# Recognising a charged surface on an HMA domain-containing protein

A charged protein surface is already well served by water, and a binder must repay each polar group for the solvent it displaces. The target here, an HMA domain-containing protein from Bacillota, posed that problem at a largely helical site where carboxylates lay among aliphatic side chains, basic residues and exposed loop backbone. The binder was an antibody Fv. All structures and binding outcomes were computed predictions, and none was measured.

Target sequence: MTVINVEGMHCEKCVERIEKAMNEAGLDYKVSLADKTVEIDGCEHCVKTAMEILDDLGFDGEIEA

Starting Fv: VH: QVQLQQSGPRLVRPSQTLSLTCAISGDSSRNSSRQLSWIRQSPSRGLEWLGRTFRRGIWSNDYAVSVKSRITVNPDTSRNQFTLQLNSVTPEDTALYYCARRSKELNSLALAYWGQGTLVTVSS VL: QSALTQPASVSGSPGQSITISCTGTSSGDIDYDLFSWYQQHPDKAPKVLLYDVNKRPSGVSSRFSGSKSGNTASLTISGLQAEDQADYHCSSNDDNLHYVFGGGTKLTVL

Computed backbone of the complex, before any changes:
């Protein structure tokens, strides 16, 4: 699991947009509004696609070390 | 610093294709965005978003309904450029055309980076 | 016709506060949490003043502030100055994240 910090995710509408886009891309993910994180289960390609989705939605995701 | 530099012809005849290029410089991998929008401005319509290209695993497009049948926006990643093509133009397509994109620094969809604008006139 | 309505013009005197409104229509599917404001001087590209209703980019004066109530966003300029004379555009995004712009407001400083 790769953890992506999403500081801009602070409301239910944000979560809904992220979930819809991640589902459409067929990714395995978990969203936590409380932690402001998106976790991705998969390879580097899956993580790259998730980061591109977040960018498209207007979020700046940062991969947690 | 991110800079958007536009190029393309300023006069296009009716029924032909308007074609513009937006070259991006100053991108870094951390602040790089994989999307770019085209917007036009005219006295009668104000600012009008035309469409964008973006990447979600692959390059995709999203276009305003008003131009969807005539517009194509393409990335050229080898030159770090984006192109706009608008087919079958009429004098109503006369406008000042901008490329623009969000700033990752703002963590928002707001369009923080704009090209200098290209005034395109459609007339015989 | 835009889904965001702005007054065509507003005027004020130096030192005053002025407010420019931007109202969404009920049929526009506009995200009222994504209101942004752009300042445009003659022959220049728009410059973002405020984003996500009330946030200011670095370098934008605190004289510019934003708020919303329901489907209406407000840009307030306090301590009006001559260089504030410009066009002001509101924008937001619809459910498909398409950008929508208001018709623009010309601010005249008298």
């Amino acid at each position: 699991m790769t953890v992506i910090n999403v500081e801009g995710m602070h409301c239910e509408k944000c979560v809904e947009r992220i979930e819809k886009a991640m589902n459409e891309a067929g990714l395995d993910y978990k969203v936590s509004l409380a932690d402001k994180t998106v976790e991705i289960d998969g390879c580097e390609h899956c993580v790259k696609t998730a980061m591109e989705i977040l960018d498209d939605l207007g979020f700046d995701g940062e991969i947690e070390a | 610093q991110v800079q958007l530099q536009q190029s393309g012809p300023r006069l296009v005849r009716p029924s032909q294709t308007l074609s513009l290029t937006c070259a991006i410089s100053g991108d870094s991998s951390r602040n790089s965005s994989r999307q770019l929008s085209w917007i036009r401005q005219s006295p009668s319509r104000g600012l009008e978003w035309l469409g964008r290209t973006f990447r979600r695993g692959i390059w995709s497009n999203d276009y305003a309904v008003s131009v969807k049948s005539r517009i194509t926006v393409n990335p050229d990643t080898s030159r770090n450029q984006f192109t706009l093509q608008l087919n079958s133009v009429t004098p109503e397509d006369t406008a000042l055309y901008y490329c623009a994109r969000r700033s990752k620094e703002l963590n928002s969809l707001a369009l923080a980076y704009w090209g200098q604008g290209t005034l395109v006139t459609v007339s015989s | 016709q835009s889904a965001l309505t702005q007054p065509a013009s507003v005027s004020g005197s130096p030192g005053q506060s002025i407010t420019i409104s931007c109202t969404g229509t009920s049929s526009g599917d506009i995200d009222y949490d994504l209101f942004s404001w752009y300042q445009q001087h003659p022959d220049k590209a728009p410059k973002v003043l405020l984003y996500d209703v009330n946030k200011r980019p670095s370098g934008v004066s605190s004289r510019f502030s934003g708020s919303k109530s329901g489907n209406t966003a407000s840009l307030t300029i306090s301590g009006l100055q001559a260089e504030d004379q410009a066009d002001y555009h509101c924008s937001s995004n619809d459910d498909n994240l398409h950008y929508v712009f208001g018709g623009g407001t010309k601010l005249t400083v008298l």

Residues are numbered sequentially along each chain, not by an antibody convention. Initially, the heavy chain faced the target's Glu52 to Asp60 stretch, while the light chain reached target Lys13, Arg17 and Leu57. Each trial was made on the parent, the best design up to that point.

## Trial 1

Asparagine in place of heavy-chain Arg55, with glycine in place of light-chain Leu97, pushed predicted binding sharply downward. The arginine had formed a salt bridge with target Glu52, and the leucine had rested against target Leu57. The variant could not be placed reliably on the target. Losing the charge, the nonpolar contact or both may have been responsible.

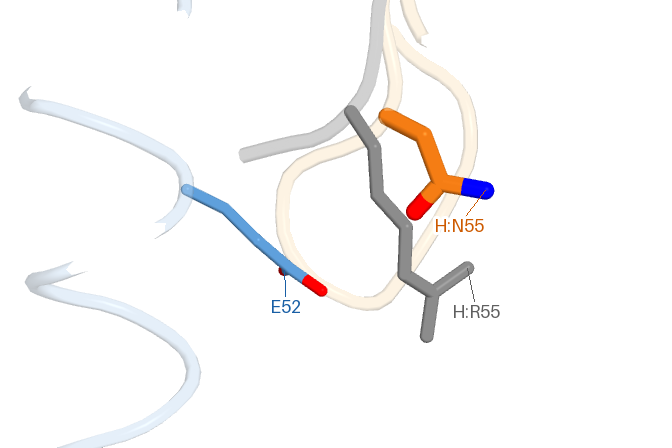
Asparagine (orange) in place of heavy-chain Arg55 (gray), with target Glu52 (blue). Each close-up shows one of several predicted models, with close polar atoms joined by dashes; some don't hold up in repeat predictions, and the text doesn't count them.

## Trial 2

The variant with lysine in place of heavy-chain Arg34 and valine in place of light-chain Asn93 was predicted to bind more tightly than the parent. Lysine kept the hydrogen bond to target Asp55, which came from the binder's backbone. Valine grazed target Arg17, whereas asparagine had made no steady contact, and heavy-chain Lys104 settled against target Asp55. Neither substitution could be credited alone, and both were carried forward.

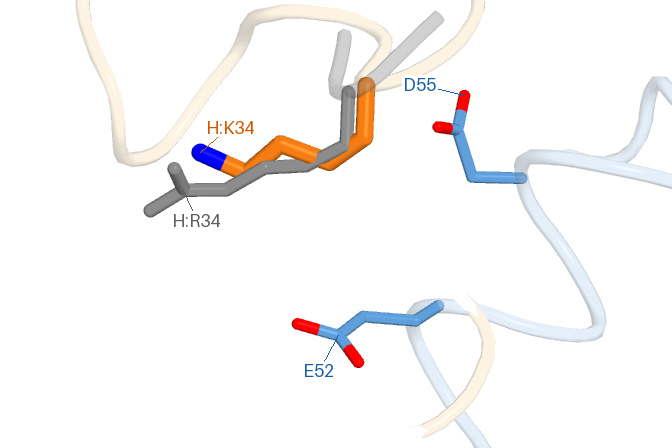
Lysine in place of heavy-chain Arg34, with target Glu52 and Asp55.

## Trial 3

The binder with threonine in place of heavy-chain Arg102 fell far short of the parent in predicted binding. This CDR-H3 arginine had paired with target Asp55, hydrogen-bonded to the backbone of target Asp55 and Gly58, and lain against that glycine. No dependable binding mode emerged with threonine, which was probably too short for those bonds and had no charge to offer.

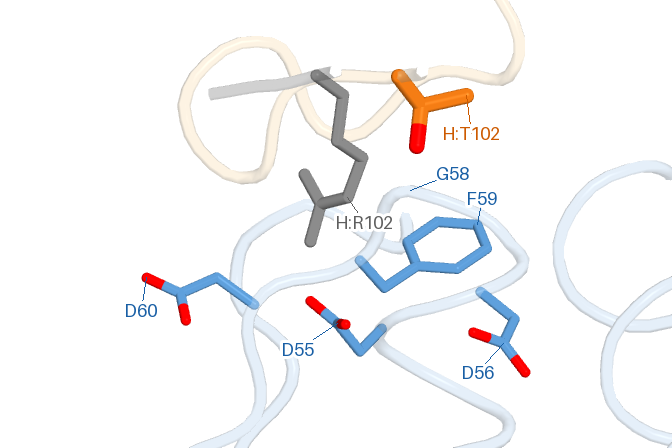
Threonine in place of heavy-chain Arg102, with target Asp55, Gly58 and Asp60.

## Trial 4

With histidine in place of heavy-chain Arg55 and phenylalanine in place of heavy-chain Arg56, predicted affinity dropped steeply. These CDR-H2 arginines had formed salt bridges with target Glu52 and Asp56, respectively, and the second had also leaned on target Ile53. The modelled complex became uncertain. Largely neutral rings presumably served the carboxylates poorly, although the effects of the two substitutions could not be separated.

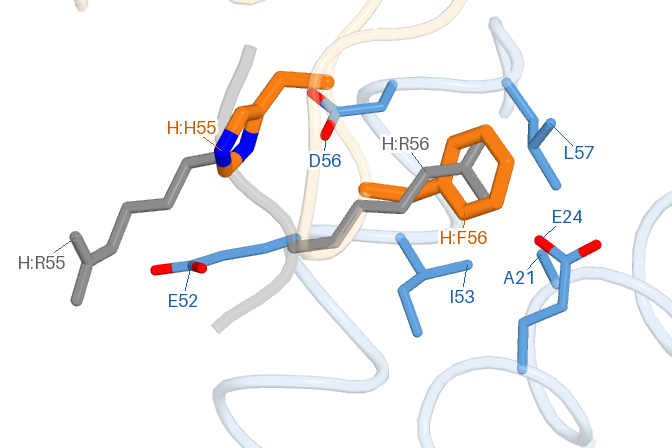
Histidine and phenylalanine in place of heavy-chain Arg55 and Arg56, with target Glu52, Ile53 and Asp56.

## Trial 5

The variant with glutamine in place of heavy-chain Arg102 looked, as modelled, like a far worse binder than the parent. It had no well-defined position on the target. Glutamine is longer than threonine and can donate hydrogen bonds, but cannot reproduce the salt bridge to target Asp55. Polarity alone appeared insufficient here.

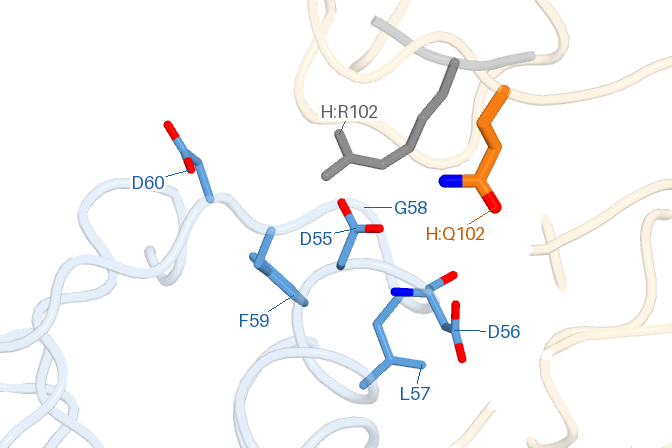
Glutamine in place of heavy-chain Arg102, with target Asp55 through Asp60.

## Trial 6

With leucine in place of heavy-chain Phe54, the computed binding seemed about as strong as the parent's. Leucine lay against target Asp56 as the ring had, although heavy-chain Arg52 lost its salt bridge to that aspartate. An aromatic ring was apparently dispensable, but leucine brought no advantage and was not kept.

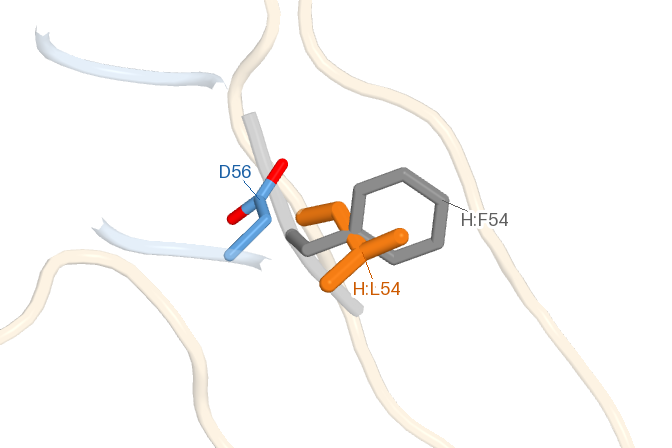
Leucine in place of heavy-chain Phe54, with target Asp56.

## Trial 7

Lysine in place of heavy-chain Arg52, with glutamate in place of heavy-chain Arg102, drove predicted binding far down. The arginines had paired with target Asp56 and Asp55, respectively, and the variant gave no trustworthy arrangement. Lysine preserved the charge, whereas glutamate would have faced a carboxylate and backbone carbonyls. Repulsion was plausible, though a cost from lysine could not be excluded.

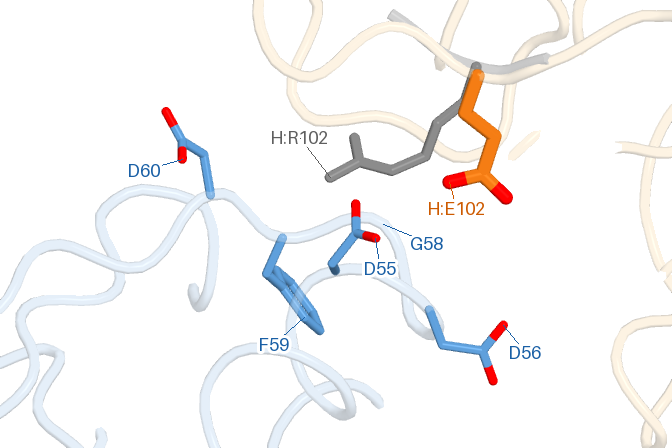
Glutamate in place of heavy-chain Arg102, overlaid on the parent's pose, with target Asp55, Gly58 and Asp60.

## Trial 8

The variant with tyrosine in place of both heavy-chain Arg55 and light-chain Leu34 was predicted to bind less tightly than the parent. The heavy-chain tyrosine still lay against target Glu52, but the salt bridge was gone, as was the close approach of like charges at target Lys48. The light-chain tyrosine met target Arg17 more fully than leucine had. The lost ion pair may have outweighed these apparent benefits, but neither substitution was tested alone.

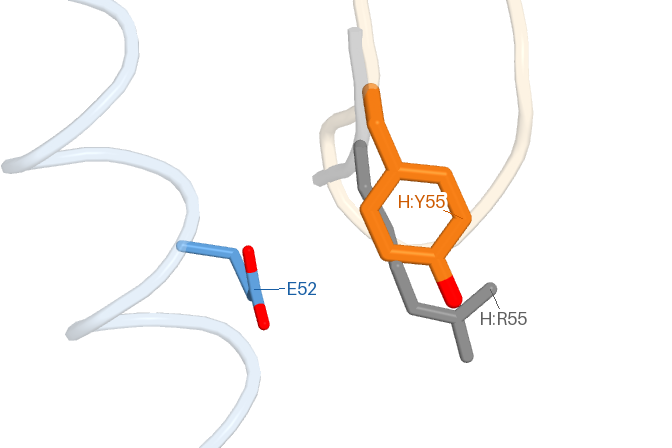
Tyrosine in place of heavy-chain Arg55, with target Glu52.

## Trial 9

The binder with phenylalanine in place of heavy-chain Leu109 greatly underperformed the parent in predicted binding. This CDR-H3 leucine had fitted against target Leu57 and Gly58, and the variant could not be positioned with confidence. Since both side chains are nonpolar, the likely difficulty was the ring's size and rigid shape.

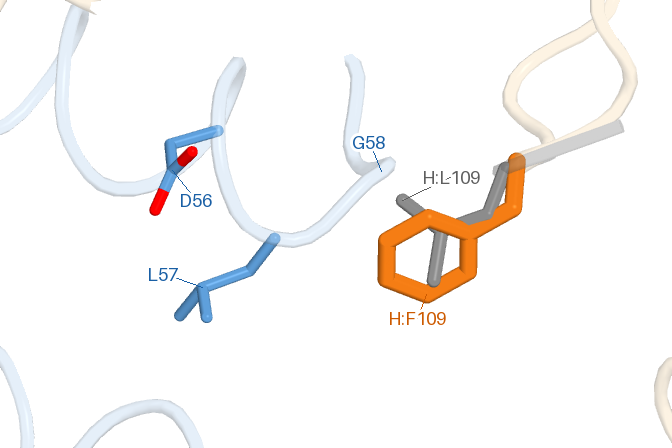
Phenylalanine in place of heavy-chain Leu109, with target Asp56, Leu57 and Gly58.

## Trial 10

With aspartate in place of heavy-chain Arg56, predicted affinity fell sharply. The arginine had lain along target Ile53 and formed a salt bridge with target Asp56. No reliable complex emerged, but a short acidic side chain would be expected to forfeit that packing and turn attraction into repulsion. Unlike trial 4, this result isolated the position.

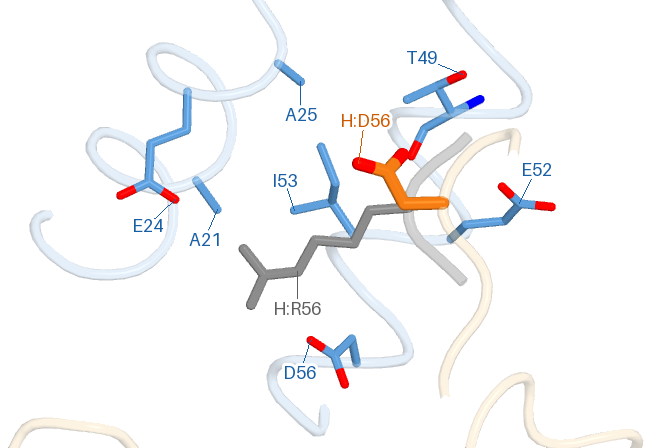
Aspartate in place of heavy-chain Arg56, overlaid on the parent's pose, with target Glu24, Ile53 and Asp56.

## Trial 11

The variant with arginine in place of heavy-chain Ser32 looked like a better binder in the prediction, and became the parent. Neither residue at this CDR-H1 position touched the target steadily. Nearby, heavy-chain Ser33 and Lys34 lost their hydrogen bonds to target Asp55, and heavy-chain Gln35 lost its bond to the backbone of target Asp56. The contacts did not explain the gain, although longer-range attraction to the acidic surface was a possibility.

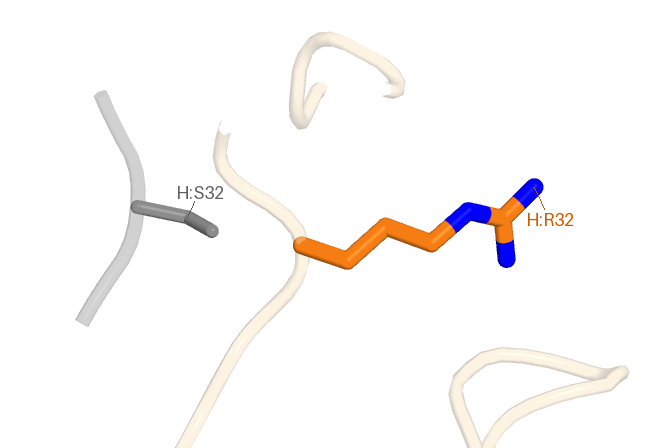
Arginine in place of heavy-chain Ser32, with the old binder overlaid on the new pose and no target residue near enough to draw.

## Trial 12

With leucine in place of heavy-chain Arg102 and glutamine in place of heavy-chain Ser108, computed binding seemed far weaker. In this parent, the arginine had paired with target Asp55 and Asp60 while bonding to the target backbone, and the serine had only brushed target Gly58. The variant's placement was uncertain. Removing the arginine could have accounted for the fall, as in trials 3 and 5, but the glutamine's share remained unknown.

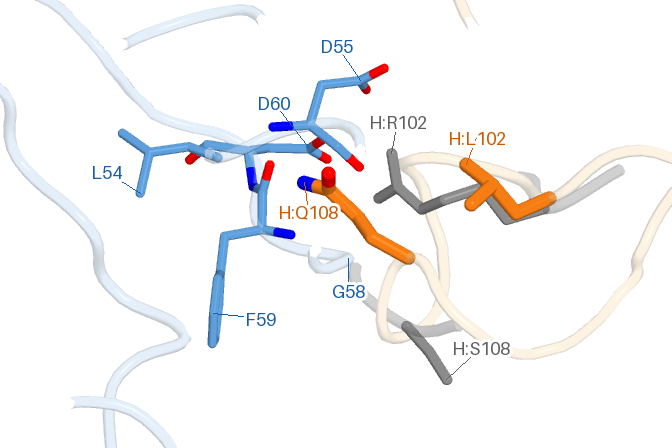
Leucine and glutamine in place of heavy-chain Arg102 and Ser108, overlaid on the parent's pose, with target Asp55, Gly58 and Asp60.

## Trial 13

Leucine in place of light-chain Asn96 moved predicted binding downward. The CDR-L3 asparagine had made glancing contact with target Lys20, whereas leucine found no steady partner. Light-chain Asp95 also lost its salt bridge to target Lys13, although heavy-chain Gln35 regained its bond to the backbone of target Asp56. Leucine may have suited this charged edge less well than an amide.

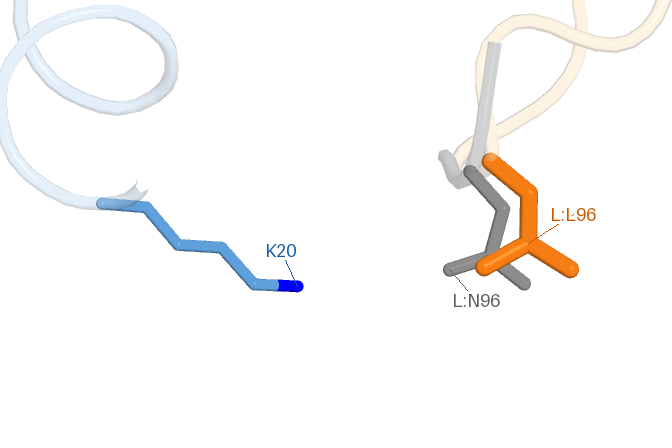
Leucine in place of light-chain Asn96, with target Lys20.

## Trial 14

The variant with leucine in place of heavy-chain Phe54 and serine in place of light-chain Asn96 was predicted to bind less tightly than the parent. Leucine again met target Asp56, and heavy-chain Arg52 again lost its salt bridge there. Serine gave up the faint contact with target Lys20, while hydrogen bonds returned between heavy-chain residues 33 to 35 and target Asp55 and Asp56. Trials 6 and 13 pointed toward the loss of asparagine as the cause, though the leucine had been tested alone only in an earlier parent.

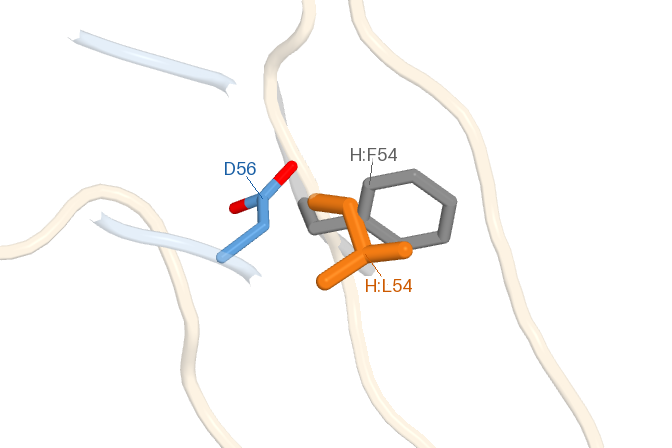
Leucine in place of heavy-chain Phe54, with target Asp56.

## Trial 15

The binder with phenylalanine in place of heavy-chain Leu109, now made on the newer parent, trailed it by a wide margin in predicted binding. Leucine's fit against target Leu57 and Gly58 once more gave way to an ill-defined complex, supporting the inference that the ring fitted poorly.

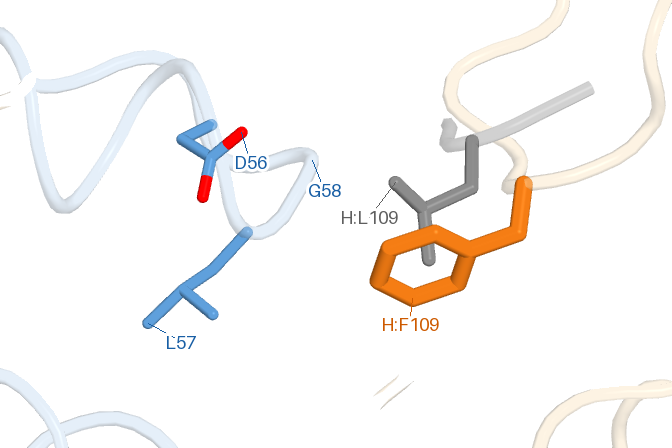
Phenylalanine in place of heavy-chain Leu109, with target Asp56, Leu57 and Gly58.

## Trial 16

With threonine in place of heavy-chain Gln35, predicted affinity rose, and the substitution was kept. Glutamine had only skimmed target Asp55 and Asp56, whereas threonine hydrogen-bonded to the latter. Heavy-chain Ser33 and Lys34 regained their bonds to target Asp55, though that lysine also approached the like charge of target Lys48. A short hydroxyl-bearing side chain probably engaged the carboxylate with less flexibility to surrender.

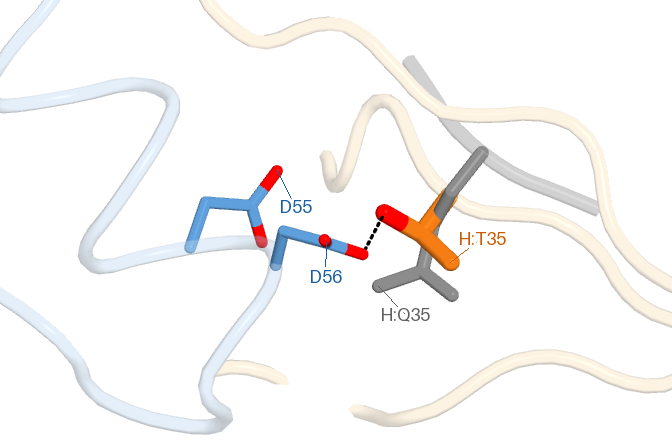
Threonine in place of heavy-chain Gln35, with target Asp55 and Asp56.

## The resulting design and the site's preferences

The best design came from trial 16 and carried heavy-chain Arg32, Lys34 and Thr35 with light-chain Val93. Its predicted binding was far better than that of the starting Fv, and its interface was modelled with moderate confidence.

Final Fv: VH: QVQLQQSGPRLVRPSQTLSLTCAISGDSSRNRSKTLSWIRQSPSRGLEWLGRTFRRGIWSNDYAVSVKSRITVNPDTSRNQFTLQLNSVTPEDTALYYCARRSKELNSLALAYWGQGTLVTVSS VL: QSALTQPASVSGSPGQSITISCTGTSSGDIDYDLFSWYQQHPDKAPKVLLYDVNKRPSGVSSRFSGSKSGNTASLTISGLQAEDQADYHCSSVDDNLHYVFGGGTKLTVL

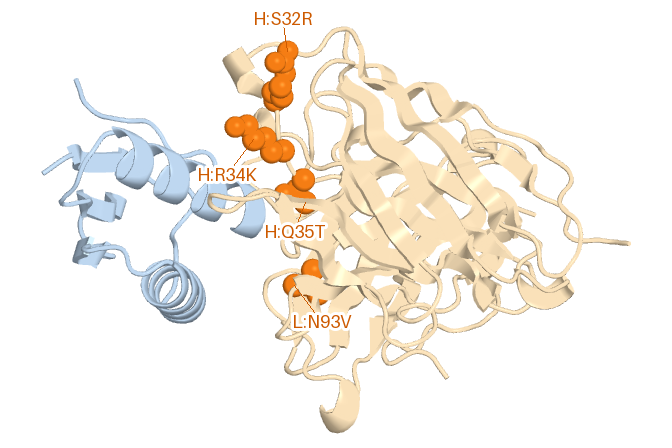
The final complex, with the target pale blue, the binder pale orange and side chains that differ from the start as orange spheres.

The predictions favored long, positively charged side chains facing the target's acidic stretch. The clearest case was heavy-chain Arg102, which engaged target Asp55 and the adjoining loop backbone. Heavy-chain Arg56 served target Asp56, and heavy-chain Arg55 served target Glu52, although the latter arginine was only ever replaced alongside another residue. Every variant with a neutral or acidic residue at these positions fared worse.

Against target Leu57 and Gly58, the predictions favored leucine at heavy-chain position 109 over a bulkier ring, while heavy-chain position 54 appeared to accept either. They also favored a compact hydrogen-bond donor at heavy-chain position 35, asparagine at light-chain position 96 and, for less evident reasons, heavy-chain Arg32 and the combination of heavy-chain Lys34 with light-chain Val93. The substitutions most to be avoided were those that removed the central arginines or added bulk at heavy-chain position 109.